# Shaping a minibinder against a DUF3887 protein

A phenylalanine stands out among the smaller hydrophobic residues of the first helix of the target, a DUF3887 domain-containing protein from Bacteroidota.

Target sequence: MKKTIIAAVAALFIGIGANAQNVNDNPATVADIVSELSQADALQFIPMYQKMLNDIESICRKENMNEDKKTAKIEDIKVEYFEKFSNVLVTTQNEVAIGTIPMEYIKTRVNK

The starting binder has 80 residues and three helices: MSKEEREELLKFVTENFDNELAGDNPDVSEELIDSMLDALEKVIKEEGYSGVDSLIEELRKIMKRKFRKYLKKKAAEENN

Predicted structure:
Amino acid sequence: MKKTIIAAVAALFIGIGANAQNVNDNPATVADIVSELSQADALQFIPMYQKMLNDIESICRKENMNEDKKTAKIEDIKVEYFEKFSNVLVTTQNEVAIGTIPMEYIKTRVNK
Amino acid sequence: MSKEEREELLKFVTENFDNELAGDNPDVSEELIDSMLDALEKVIKEEGYSGVDSLIEELRKIMKRKFRKYLKKKAAEENN
Repeated sequence: MKKTIIAAVAALFIGIGANAQNVNDNPATVADIVSELSQADALQFIPMYQKMLNDIESICRKENMNEDKKTAKIEDIKVEYFEKFSNVLVTTQNEVAIGTIPMEYIKTRVNK
Repeated sequence: MSKEEREELLKFVTENFDNELAGDNPDVSEELIDSMLDALEKVIKEEGYSGVDSLIEELRKIMKRKFRKYLKKKAAEENN
């Protein structure tokens, strides 16, 4: 399967729930990372990144957890996934992947 | 598109969609599914593959079935 198709699937699913205007900010960053990976590494990375976003969103949805505790849990998730991503990303790519998590978009989605 | 490539893409797309449903993303809708698959169809056709229409229709059926099943599960949970 060509990496162009893999990157397109990643952009669509990682950007799912983004409105049409915002789809290309974070998905473009992930697509750039994926374009630099082997096919095997890209197929491993994309599901991990999607799962990370879902885990973060799940924390944001908790009604019985204050914001300080949510922040701490989200940082724990980032640390966990930084380690997991290190198997397929170089450090600079990994820092970009963690640093560009669309937190504002996720929080907006939770409040819908 | 080869049989192997078709099966690989079906698995990859459906696994990513399962993850979106597991994350309870409220923006998922049948309209979003259609829009995503139209975009995916365009990309695959631009890569020169054949048999794309049947692949996209199979994905549409699978994803909509999974989404409708997910909605029934959520409705049942609200009644607890």

Every structure and binding outcome here is computed, and none is measured. Each design is compared with the running best, and its mutation is carried forward only if it ranks higher.

## The binder's first two helices and the following loop

What happens with Phe17Asp, in helix 1 of a starting binder that has no reliable placement on the target?

The design ranks lower and remains unplaced, so contacts cannot explain the result. Trading an aromatic ring for a charge may disturb the binder's own packing.

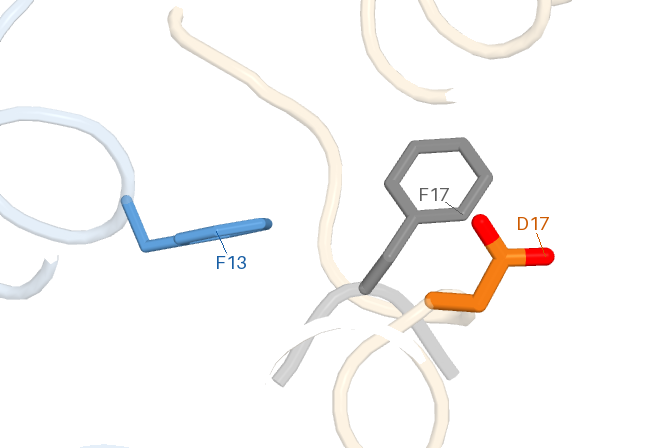
Phe17Asp beside target Phe13, with the old side chain gray, the new one orange and target residues blue. Here and below, any dashes link polar atoms that lie close in one sampled model; the description keeps to bonds found in a majority of the models.

What about Asn16Asp, which puts a charge on the preceding position?

This is a predicted loss. Neither version docks convincingly, which leaves the cause open.

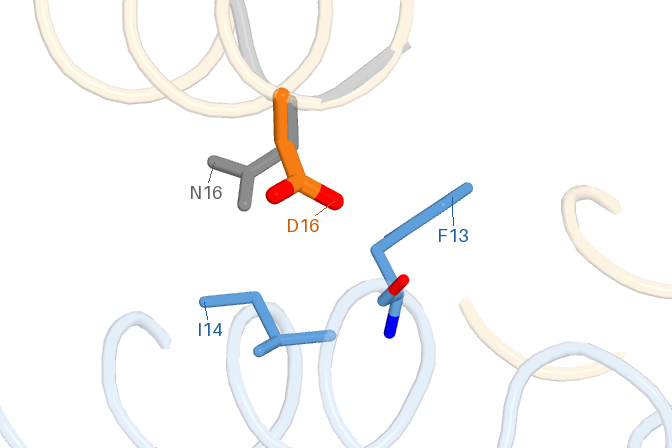
Asn16Asp with target Phe13 and Ile14, the old binder overlaid on the new pose.

How does Val43His fare in helix 2, where the valine has no established partner?

It ranks lower. The larger, more polar histidine yields no dependable complex to interpret.

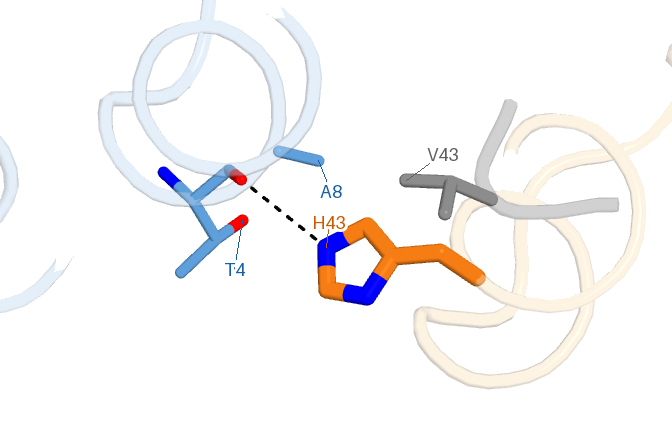
Val43His with target Thr4 and Ala8.

What does Tyr49Leu do in the next loop, where contacts are equally uncertain?

Binding is predicted to be weaker. The binder's position is still unresolved, so the tyrosine's role is unclear.

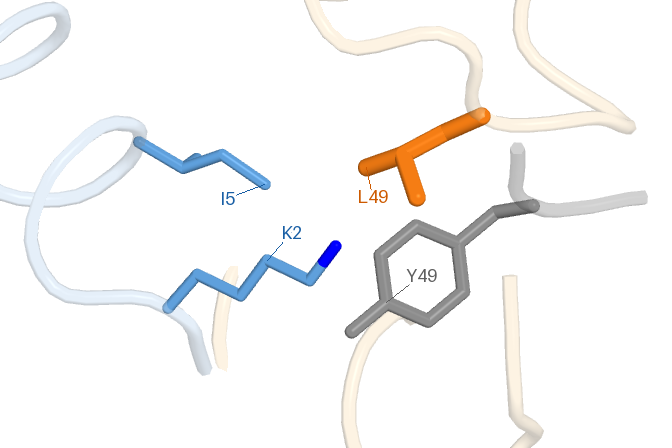
Tyr49Leu with target Lys2 and Ile5.

What follows from Asn16Val, which replaces an amide of unknown contacts with a small hydrophobic group?

The predicted gain is large, and this design becomes the running best. The binder now has a defined pose, with Val16 against target Val9, Phe13 and Gln50 and its backbone hydrogen-bonded to Gln50. This largely nonpolar patch probably suits valine better than asparagine or aspartate, both costly to remove from water.

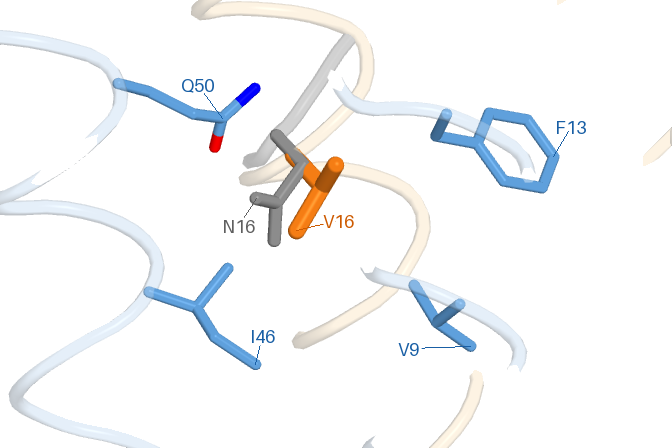
Asn16Val with target Val9, Phe13, Ile46 and Gln50.

## Target Phe13 and the polar borders

In helix 3, binder Met63 rests on target Phe13. What is the effect of Met63Gln?

The design ranks far lower and no longer docks reliably. Glutamine is about as long as methionine, so the likely trouble is its polar amide in a hydrophobic setting.

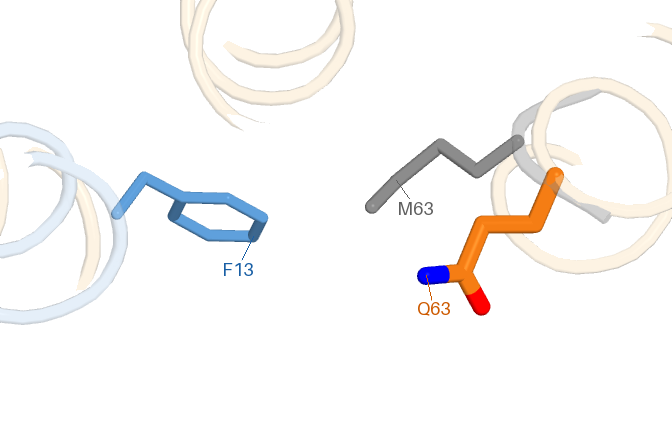
Met63Gln with target Phe13, the variant overlaid on the earlier pose.

Binder Glu20, in helix 1, touches target Phe13 and Ile14, hydrogen-bonds to Gln50 and the Gly15 backbone, and forms a salt bridge with Arg109. How does Glu20Met compare?

It is predicted to bind more weakly. The pose shifts, and methionine lies against target Phe13, Ile16 and Gln50. That packing apparently cannot replace the carboxylate's polar interactions.

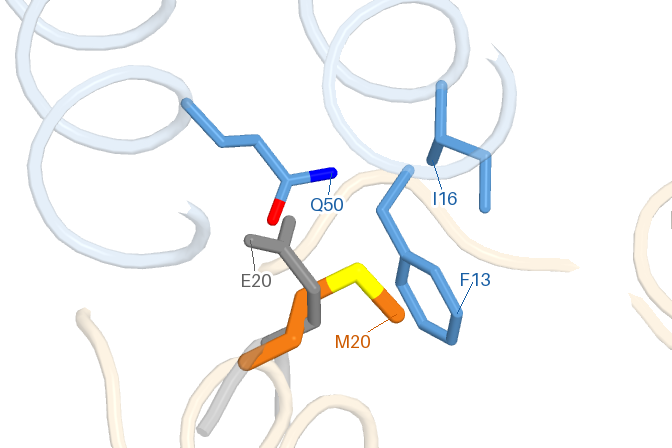
Glu20Met with target Phe13, Ile16 and Gln50, the old binder overlaid on the new pose.

On helix 2, binder Glu47 contacts target Lys2, Thr4 and Ile5, holding Lys2 by a salt bridge and a backbone hydrogen bond. What does Glu47Ser change?

The ranking is about the same, so glutamate stays. Serine keeps only the backbone bond, suggesting that the side chain's contacts add little or are offset by adjustments elsewhere.

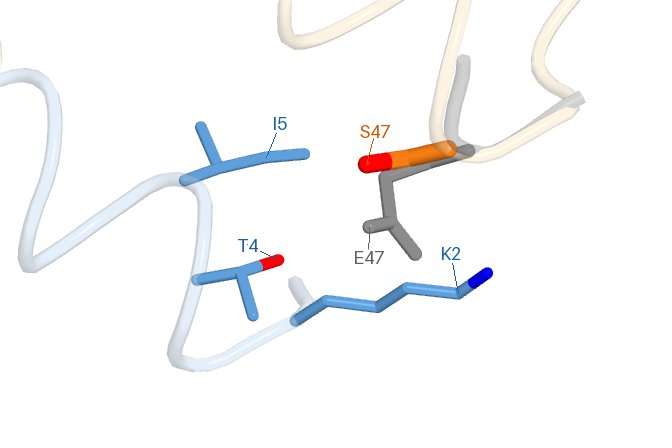
Glu47Ser with target Lys2, Thr4 and Ile5.

Binder Asn19, in helix 1, touches and hydrogen-bonds to target Gln50, while its backbone bonds to Asn54. Where does Asn19Ser rank?

Far lower. Serine touches only target Pro47, and neighboring helix 1 contacts rearrange. It is probably too short to reproduce the amide's bond to Gln50.

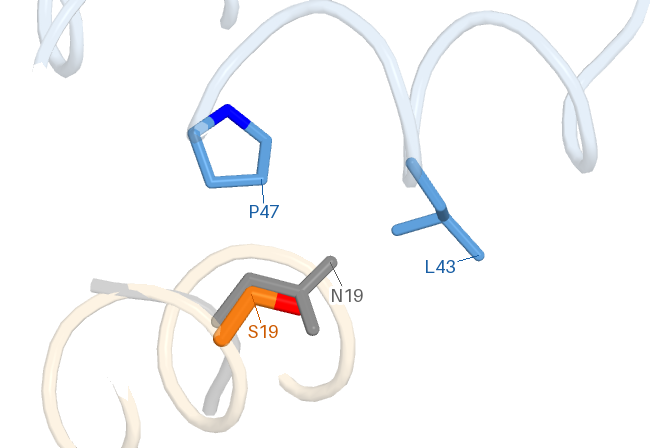
Asn19Ser with target Leu43 and Pro47, the old binder overlaid on the new pose.

Binder Leu37, in helix 2, only grazes target Phe13. What comes of Leu37Gly?

Predicted binding is essentially unchanged, and leucine is retained. Glycine makes no lasting target contact, so the original touch seems dispensable.

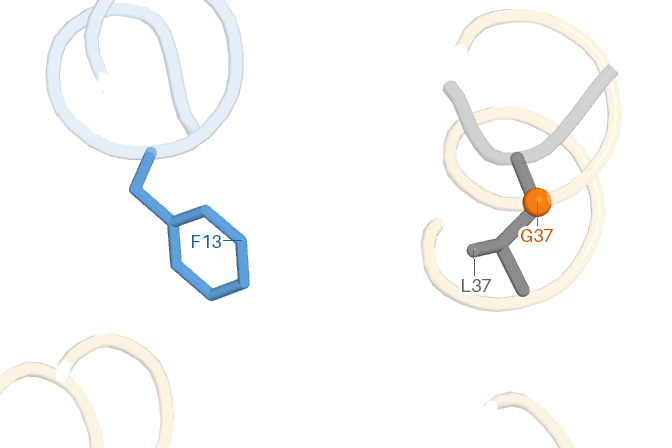
Leu37Gly with target Phe13.

Its neighbor Met36 lies across target Leu12, Phe13 and Ile16. How does Met36Lys do?

It is predicted to bind more tightly and joins Val16 in the running best. Lysine still meets target Leu12 and Phe13, plausibly through its hydrocarbon stem while its charged tip stays in water. Elsewhere, binder Glu8, Phe12 and Asn19 pick up target Leu43, Pro47 and Lys51, respectively, while the loop after helix 1 gives up some contacts. The benefit may therefore come partly from a small resettling of the interface.

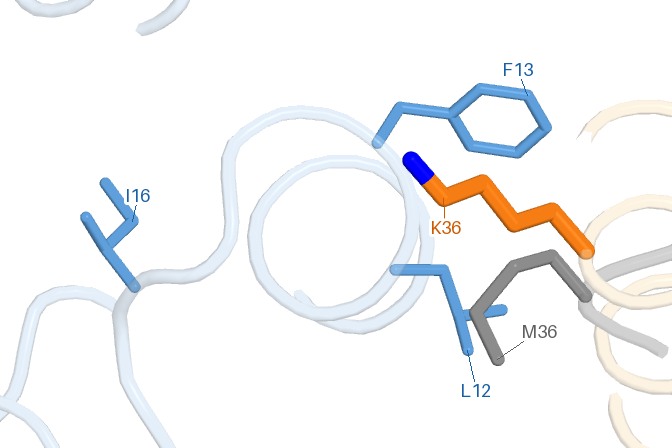
Met36Lys with target Leu12, Phe13 and Ile16.

## The acidic residues of binder helix 1

Binder Glu15 leans on target Pro47. What happens with Glu15Thr?

The two designs rank about level, and glutamate remains. Threonine also reaches Pro47, so this contact appears not to need a charge.

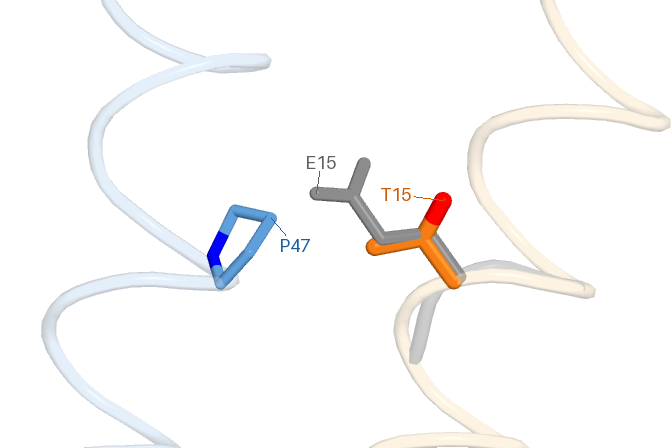
Glu15Thr with target Pro47.

And Glu15Asp, which keeps the charge facing target Pro47 on a shorter chain?

The result is a predicted loss. Aspartate has no consistent target partner. Unlike glutamate or threonine, it may offer too little nonpolar surface to the proline ring.

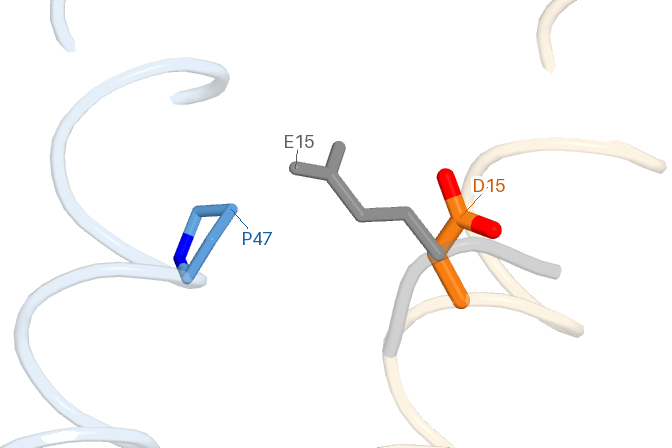
Glu15Asp with target Pro47.

In the running best, binder Glu20 pairs with target Arg109. What does Glu20Asp do?

Binding is predicted to be much weaker. A hydrogen bond to the target's Gly15 backbone replaces the salt bridge, and binder Glu8 and Phe12 lose contacts. Together with the methionine result, this suggests that position 20 needs both charge and reach.

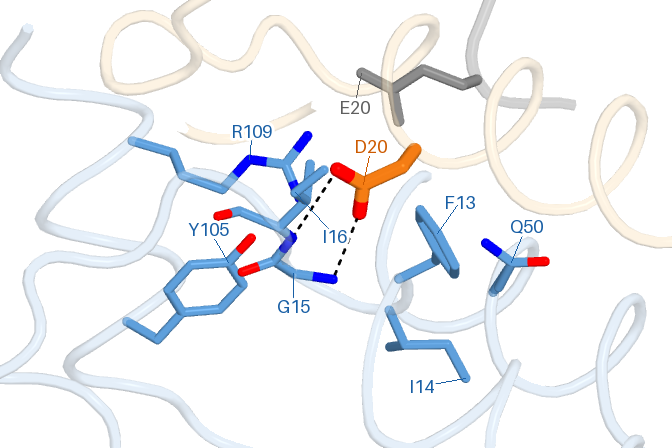
Glu20Asp with target residues including Phe13, Gly15, Gln50 and Arg109.

## The hydrophobic face of the target's first helix

Binder Leu40, in helix 2, sits against target Val9 and Phe13. How does Leu40His fare?

It brings a large predicted loss, and the binder's placement becomes uncertain. A polar, flat imidazole is probably a poor substitute for leucine on this oily surface.

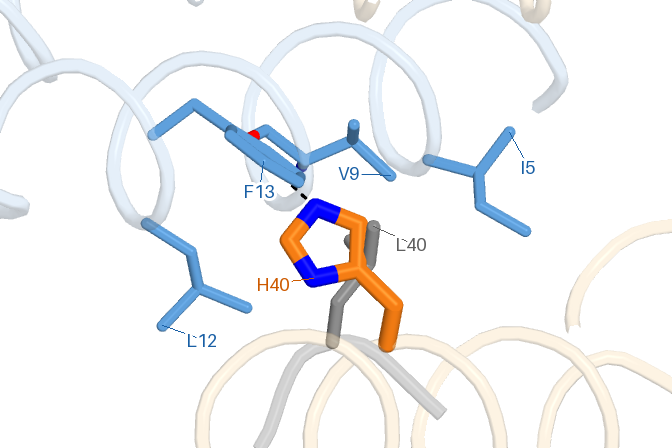
Leu40His with target Ile5, Val9, Leu12 and Phe13.

One turn away, binder Lys36 covers target Leu12 and Phe13. What about Lys36Phe?

This design ranks far lower. Phenylalanine touches the same residues, but the pose moves and helix 1 changes partners. A rigid ring may fit less easily than the flexible chains of lysine and methionine, even beside hydrophobic neighbors.

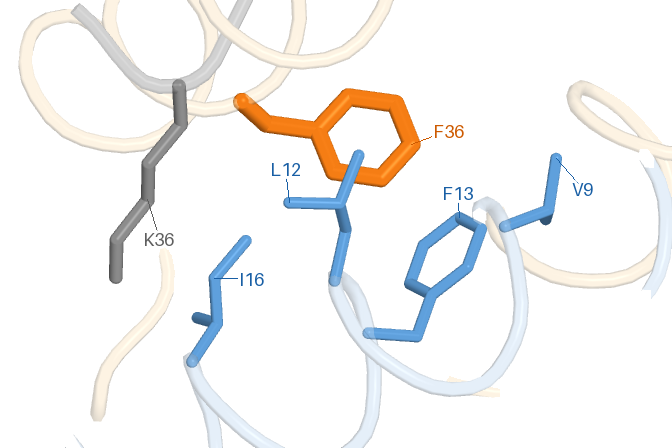
Lys36Phe with target Val9, Leu12, Phe13 and Ile16.

What if Met63Gly removes the helix 3 side chain that meets target Phe13?

The design is predicted to bind more weakly. Glycine cannot reach the target and may also loosen the helix. The drop is milder than glutamine caused in the earlier running best, hinting that a polar group here costs more than a gap.

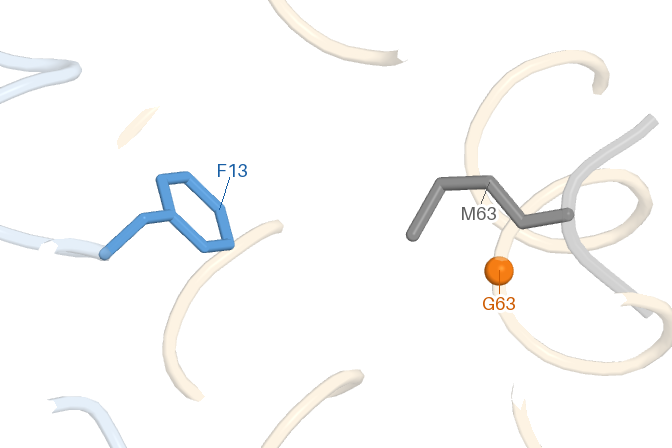
Met63Gly with target Phe13.

Binder Phe12, in helix 1, nestles among target Met1, Ile6, Val9, Leu43, Ile46 and Pro47. What is the effect of Phe12Glu?

The predicted loss is large. Glutamate retains only target Leu43, and nearby binder residues lose contacts too. It probably leaves the hydrophobic pocket underfilled while bringing in an unpaired charge.

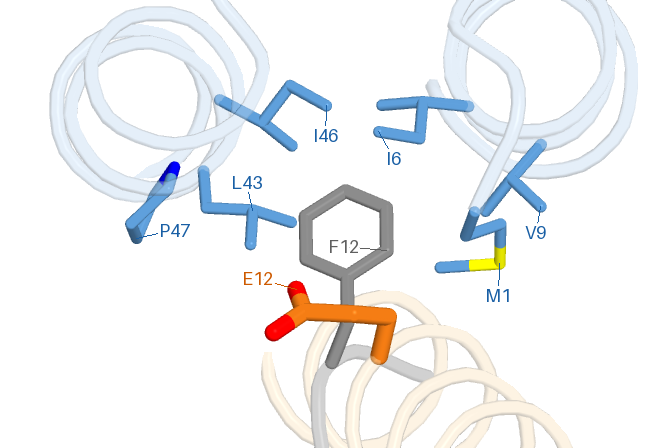
Phe12Glu with target Met1, Ile6, Val9, Leu43, Ile46 and Pro47.

## The whole interface

The best design overall, Asn16Val/Met36Lys, ranks far higher than the start and has a confidently predicted interface.

Final sequence: MSKEEREELLKFVTEVFDNELAGDNPDVSEELIDSKLDALEKVIKEEGYSGVDSLIEELRKIMKRKFRKYLKKKAAEENN

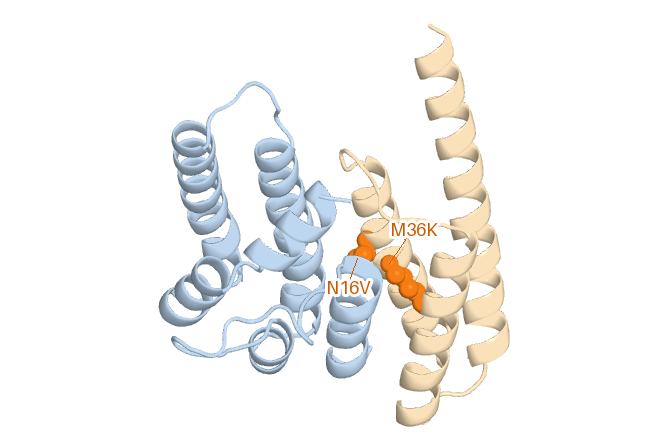
The final complex, with the target pale blue, the binder pale orange and the Asn16Val/Met36Lys side chains as orange spheres.

What does this target want from a binder? The predictions favor hydrophobic cover for its first helix, especially Val9 and Phe13. On the binder, that means an aromatic ring at position 12, a small nonpolar side chain at 16, leucine at 40 and methionine at 63, with a flexible lysine alongside at 36. They also favor polar groups of suitable length: binder Asn19 for target Gln50, and binder Glu20 for target Arg109.

Binder positions 37 and 47 tolerate the smaller residues tried, and position 15 accepts threonine, which preserves contact with target Pro47. The predictions argue against polar or charged groups at binder positions 12, 16, 40 and 63, a bulky ring at 36, aspartate at 15, and shorter side chains at 19, 20 and 63.